# An antibody Fv against a rhizobial DUF982 protein

The target is a DUF982 domain-containing protein from the Rhizobium/Agrobacterium group. Its site combines a helical surface of hydrophobic and charged side chains with neighboring, mostly polar loops.

Target sequence: MLSVRWDKPVLVGDNLIFGPLEAHKFMMSGWPNIKDREFAVAESTILAALDGRKTPDEAREKFEAALKSAQLN

Starting Fv: VH: EVQLVQSGAEVKKPGSSVKVSCKASGGYFSSTPISWVRQAPGQGLEWMGAILPILDVTNYAQKFQGRVTITADESTSTAYMELSSLRSEDTAVYYCARADFPSYTLAYWGQGTLVTVSS VL: NFMLTQPHSVSESPGKTVTISCTRSSGNIENDFVQWYQQRPGSAPTTVIYEDDKRASGVPDRFSGSIDSSSNSASLTISGLKTEDEADYYCQSFDFNSKAVVFGGGTKLTVL

Binder residues carry HC or LC, for heavy or light chain, and unprefixed residues belong to the target. Numbering is sequential along each chain rather than by an antibody scheme. All structures and binding changes here are computed, not measured.

## The HC loops on the helical face

The first step is HC P102Y, in CDR-H3, where the proline rests against Val41. Owing to this mutation, the complex is predicted to weaken greatly. The variant cannot be placed reliably on the target, perhaps because tyrosine is too large to sit so near the helix.

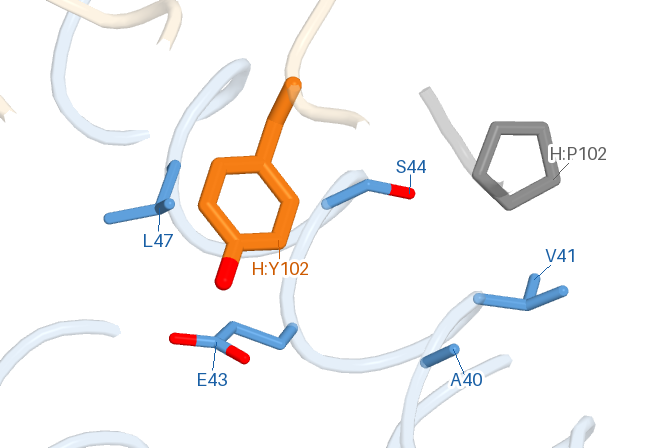
HC P102Y laid onto the earlier pose, with the old side chain gray, the new one orange and target residues, including Ala40, Val41 and Ser44, blue. In every panel, a dashed line is a polar contact in that particular model; some don't hold up in repeat predictions, and the text doesn't count them.

HC L55S shortens a CDR-H2 leucine that touches His24. The modelled complex is likely far looser than with the incumbent, still the starting design. Again no dependable pose emerges, and the loss of nonpolar surface is a plausible cause.

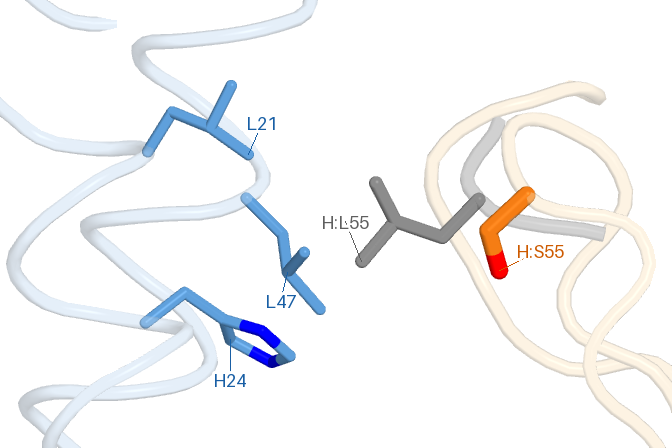
HC L55S laid onto the earlier pose, beside target Leu21, His24 and Leu47.

## The LC at Arg37 and Glu43

The next step pairs LC D32L in CDR-L1 with LC K99Y in CDR-L3. The aspartate hydrogen-bonds to Arg37 through its backbone, and the lysine forms a salt bridge with Glu43. Predicted target engagement is much improved, and this variant becomes the incumbent. The leucine keeps the backbone bond, while the tyrosine lies against Met28 and Glu43 and hydrogen-bonds to the latter. LC Asn31 also reaches Asp36, and LC Phe33 reaches Ala40. Having fewer charges to bury may help, though this step cannot apportion the credit.

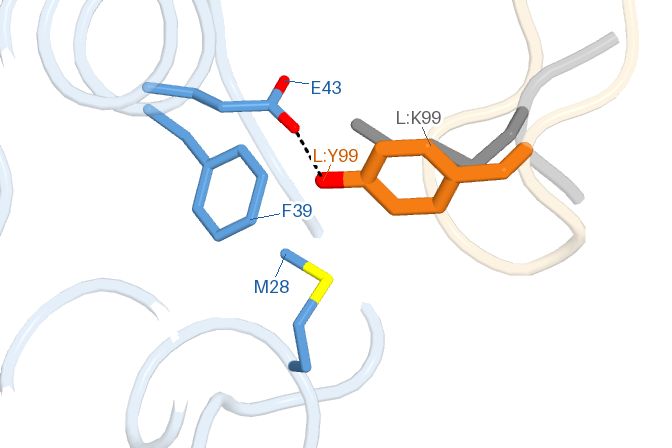
LC K99Y with target Met28, Phe39 and Glu43.

## CDR-H1 and CDR-H2, from Asp51 to His24

HC S31V replaces a CDR-H1 serine that hydrogen-bonds to Asp51 and Arg53. As a result, much predicted affinity is lost. Valine still touches Asp51 but makes neither bond, and HC Ile54 loses Leu50 and Asp51. The small hydroxyl side chain probably secures this polar edge.

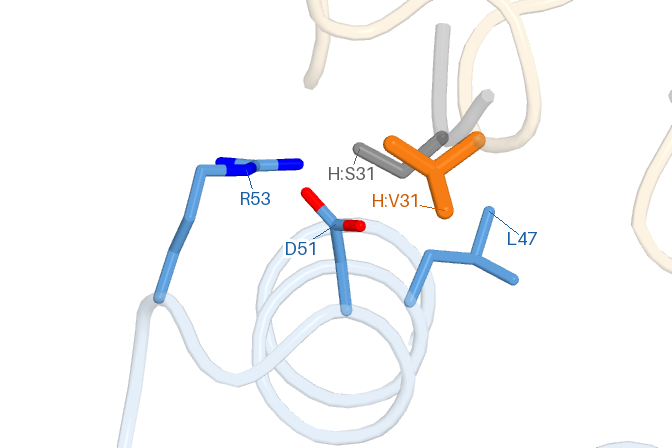
HC S31V with target Leu47, Asp51 and Arg53.

HC L55F enlarges the leucine beside His24. Applied to the incumbent, it yields a looser binder in the model. The ring touches Leu21 as well as His24, but HC Ile54 again comes off Leu50 and Asp51, suggesting that the bulk displaces its neighbor.

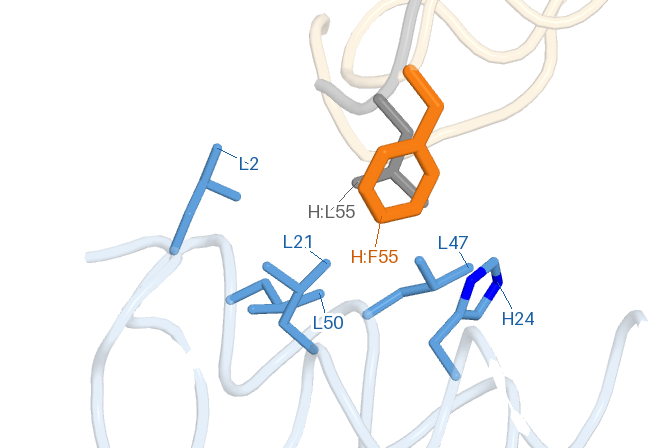
HC L55F with target Leu21, His24 and Leu50.

HC V57M changes a CDR-H2 valine that has no lasting target contact. It is expected to improve binding and is carried forward. Methionine reaches His24, and that extra packing apparently outweighs a lost hydrogen bond between HC Tyr104 and Glu43.

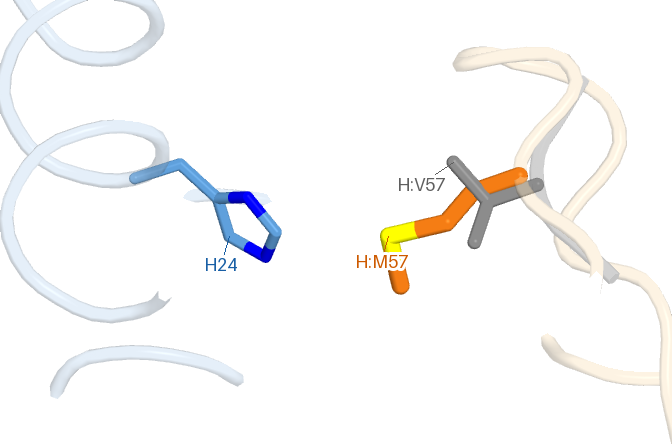
HC V57M with target His24.

## The flanks of the site

LC Y99K puts lysine back in place of the tyrosine on Met28 and Glu43. Owing to this reversal, the modelled complex weakens sharply. Lysine touches Met28 without recovering its salt bridge, and LC contacts with Asp36, Phe39 and Ala40 disappear. A charge may be poorly accommodated beside this nonpolar patch.

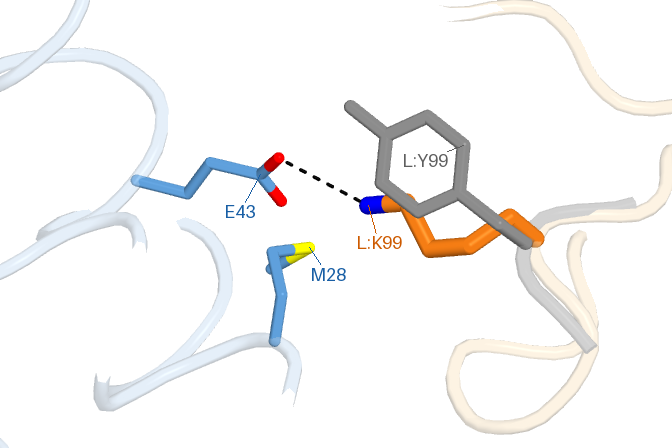
LC Y99K with target Met28 and Glu43.

HC Y28D and LC N31R come together, changing a CDR-H1 tyrosine on Arg53 and a CDR-L1 asparagine on Asp36. The complex bearing both is predicted to be far looser than with the incumbent. The aspartate pairs with Arg53 but sits near the like-charged Asp51. The new arginine lies against Ile34, while LC Asn97 lets go of Asn33. Either mutation could be responsible.

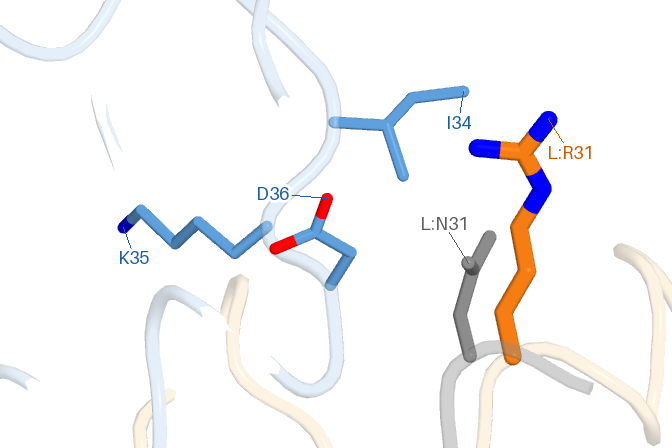
LC N31R with target Ile34, Lys35 and Asp36.

LC L32Q alters the leucine whose backbone bonds to Arg37. The computed effect is reduced engagement. Glutamine keeps that bond and adds others to the backbone of Lys35 and Asp36, but neighboring LC residues lose contacts with Asn33, Asp36 and Ala40. The new bonds may not repay that rearrangement and the cost of shedding water.

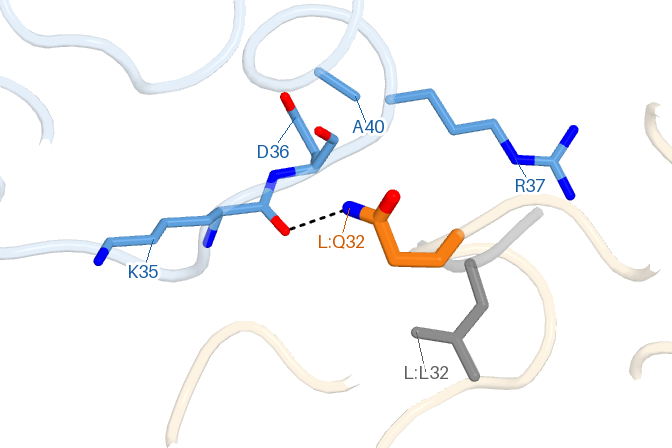
LC L32Q with target Lys35, Asp36, Arg37 and Ala40.

HC I54Y replaces the CDR-H2 isoleucine nestled against Leu2, Leu50 and Asp51. As a result, predicted affinity falls steeply. Tyrosine touches Met1, Leu21, Leu47 and Leu50 and hydrogen-bonds to His24, yet HC Ser31 loses its bond to Arg53 and HC Leu52 leaves Leu47. The ring seems to gain its contacts at its neighbors' expense.

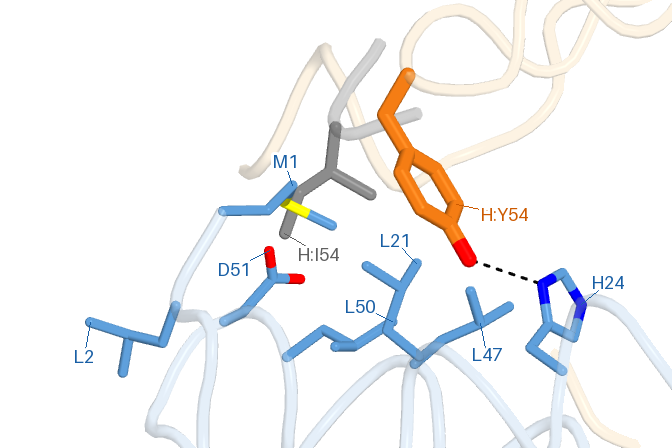
HC I54Y with target Leu2, Leu21, His24, Leu47 and Leu50.

LC F33D and LC D52Y exchange aromatic and acidic character between CDR-L1 and CDR-L2. The phenylalanine covers Arg37 and Ala40, and the aspartate forms a salt bridge with Arg37. Together they yield a binder predicted to be about equal to the incumbent, which stays. LC Asp33 and LC Glu51 now pair with Arg37, while the tyrosine finds no stable partner and the CDR-L1 backbone bonds to Arg37 vanish. The arginine can apparently be satisfied in more than one way.

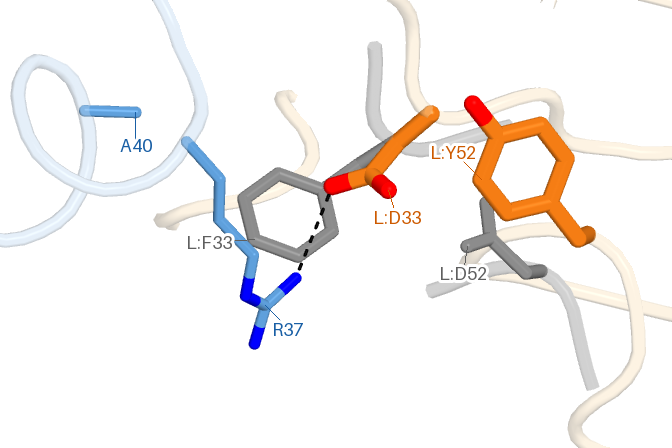
LC F33D and LC D52Y with target Arg37 and Ala40.

HC Y28D now comes alone, removing the ring that lies on Arg53. It is expected to weaken binding. The salt bridge to Arg53 forms again, but repulsion from Asp51 plausibly offsets it, and LC Asn97 loses its bonds to Asn33 and Lys35. The loss is smaller than with the earlier pair, suggesting that LC N31R adds a penalty there.

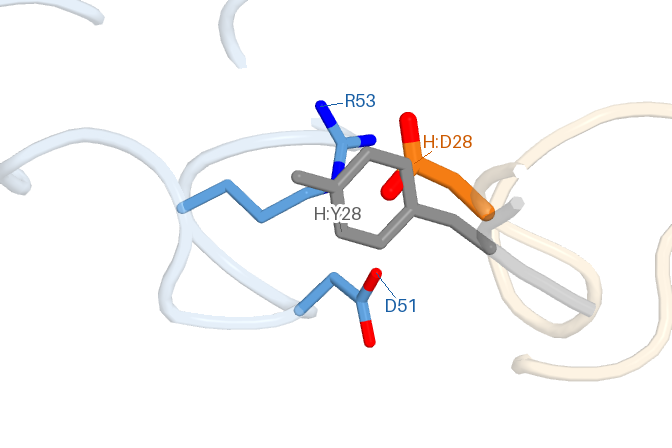
HC Y28D with target Asp51 and Arg53.

## CDR-H3 and the adjoining LC loops

HC F101L trims a CDR-H3 phenylalanine that touches Ser44 and Leu47. Owing to this mutation, the modelled complex strengthens, giving a new incumbent. Leucine keeps only Ser44, but HC Pro102 now meets that serine too, and HC Tyr104 regains its bond to Glu43. The smaller side chain probably lets the loop settle against the helix.

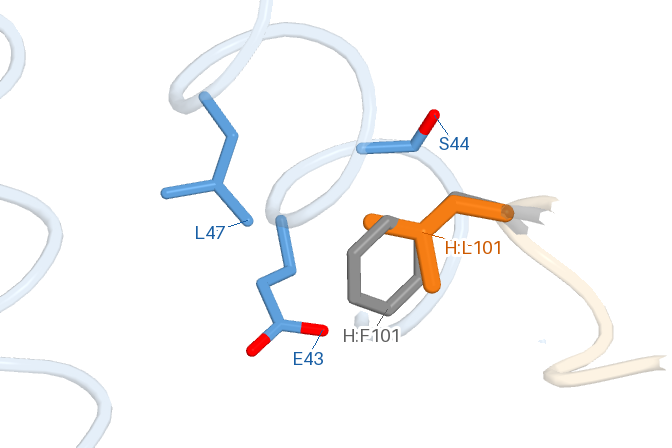
HC F101L with target Glu43, Ser44 and Leu47.

HC P102T changes the proline now seated on Ala40, Val41 and Ser44. The resulting complex is predicted to be far looser than with the incumbent. Threonine only grazes those residues. Since it is similar in size, proline's ring shape and backbone restraint are likely what matter.

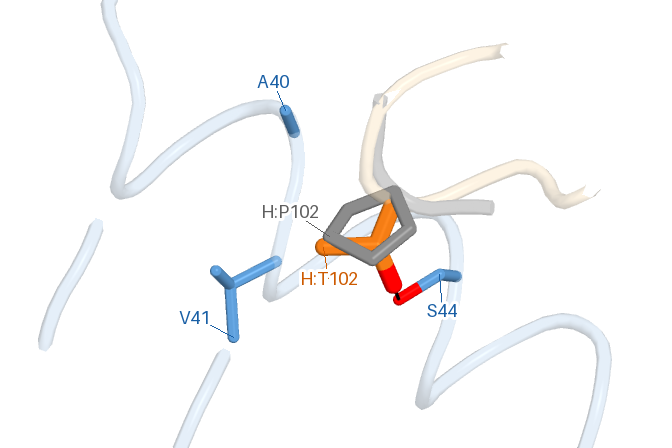
HC P102T with target Ala40, Val41 and Ser44.

HC P102H and HC Y104R replace that same proline and the tyrosine bonded to Glu43. Predicted engagement is reduced. Neither new residue holds a target contact, even though arginine could in principle pair with Glu43. The result fits the other proline substitutions, but the two effects cannot be separated.

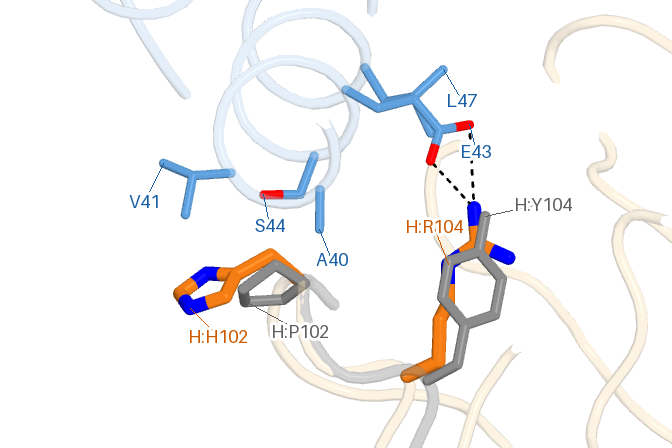
HC P102H and HC Y104R with target Ala40, Val41, Glu43 and Ser44.

LC Y99V shrinks the tyrosine that touches Met28 and bonds to Glu43. Predicted affinity is essentially neither gained nor lost, and the incumbent stays. Valine makes no persistent contact, so the contacts do not explain the tie. Avoiding lysine here may matter more than anything tyrosine adds.

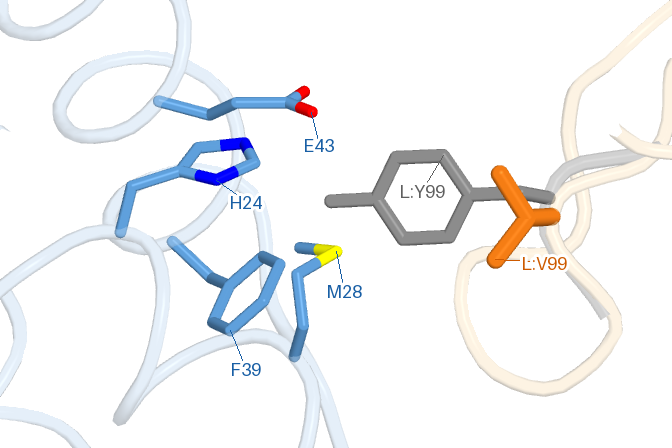
LC Y99V with target His24, Met28, Phe39 and Glu43.

HC Y104H and LC N31Q alter the tyrosine bonded to Glu43 and the asparagine on Asp36. They yield a binder computed to be roughly equivalent to the incumbent and are not kept. Histidine preserves the Glu43 bond, and glutamine bonds to the backbone of Lys35 and Arg37. LC Asn97 loses its bonds to Asn33 and Lys35, so gains and losses may cancel.

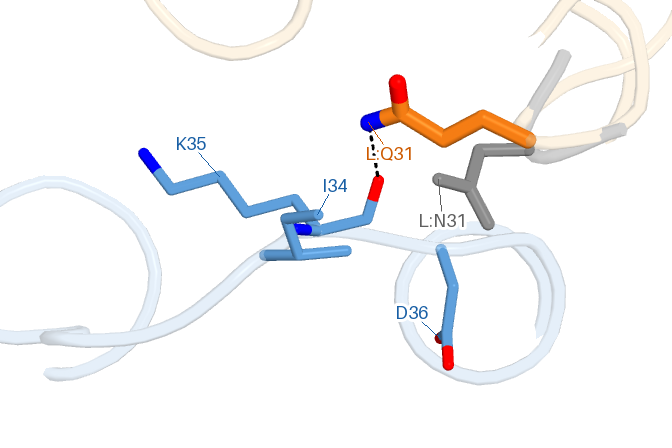
LC N31Q with target Ile34, Lys35 and Asp36.

## The whole interface

The best design carries HC V57M, HC F101L, LC D32L and LC K99Y. It is predicted to bind far better than the start, with a confidently modelled interface.

Final Fv: VH: EVQLVQSGAEVKKPGSSVKVSCKASGGYFSSTPISWVRQAPGQGLEWMGAILPILDMTNYAQKFQGRVTITADESTSTAYMELSSLRSEDTAVYYCARADLPSYTLAYWGQGTLVTVSS VL: NFMLTQPHSVSESPGKTVTISCTRSSGNIENLFVQWYQQRPGSAPTTVIYEDDKRASGVPDRFSGSIDSSSNSASLTISGLKTEDEADYYCQSFDFNSYAVVFGGGTKLTVL

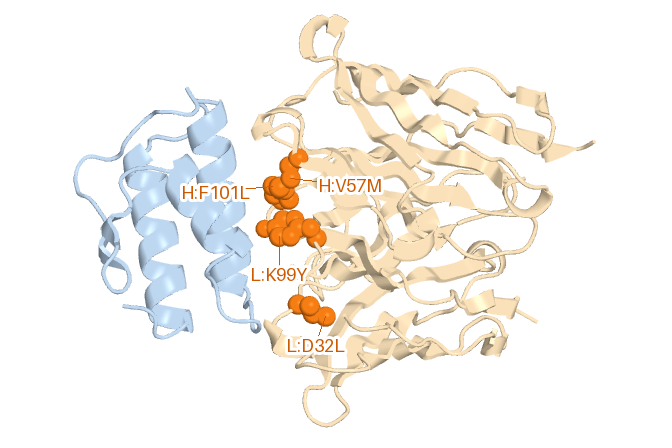
The final complex, with the target pale blue, the binder pale orange and side chains that differ from the start as orange spheres.

On the helical face, the predictions favor moderately sized nonpolar side chains: HC Ile54 on Leu50, HC Leu55 on His24, HC Met57 on His24 and Met28, and HC Leu101 with HC Pro102 around Ser44. At the polar edge, they favor HC Ser31 bonding to Asp51 and Arg53, with HC Tyr28 alongside. Across the site, the best variants give Arg37 an acidic partner, keep leucine at LC 32 and offer Glu43 a hydrogen bond from HC 104, while LC 99 accepts tyrosine or valine.

The predictions disfavor aromatic rings at HC 54, 55 and 101, serine at HC 55, valine at HC 31 and every tested replacement of HC Pro102. They also argue against aspartate at HC 28 and lysine at LC 99, even though each has an opposite charge within reach on the target.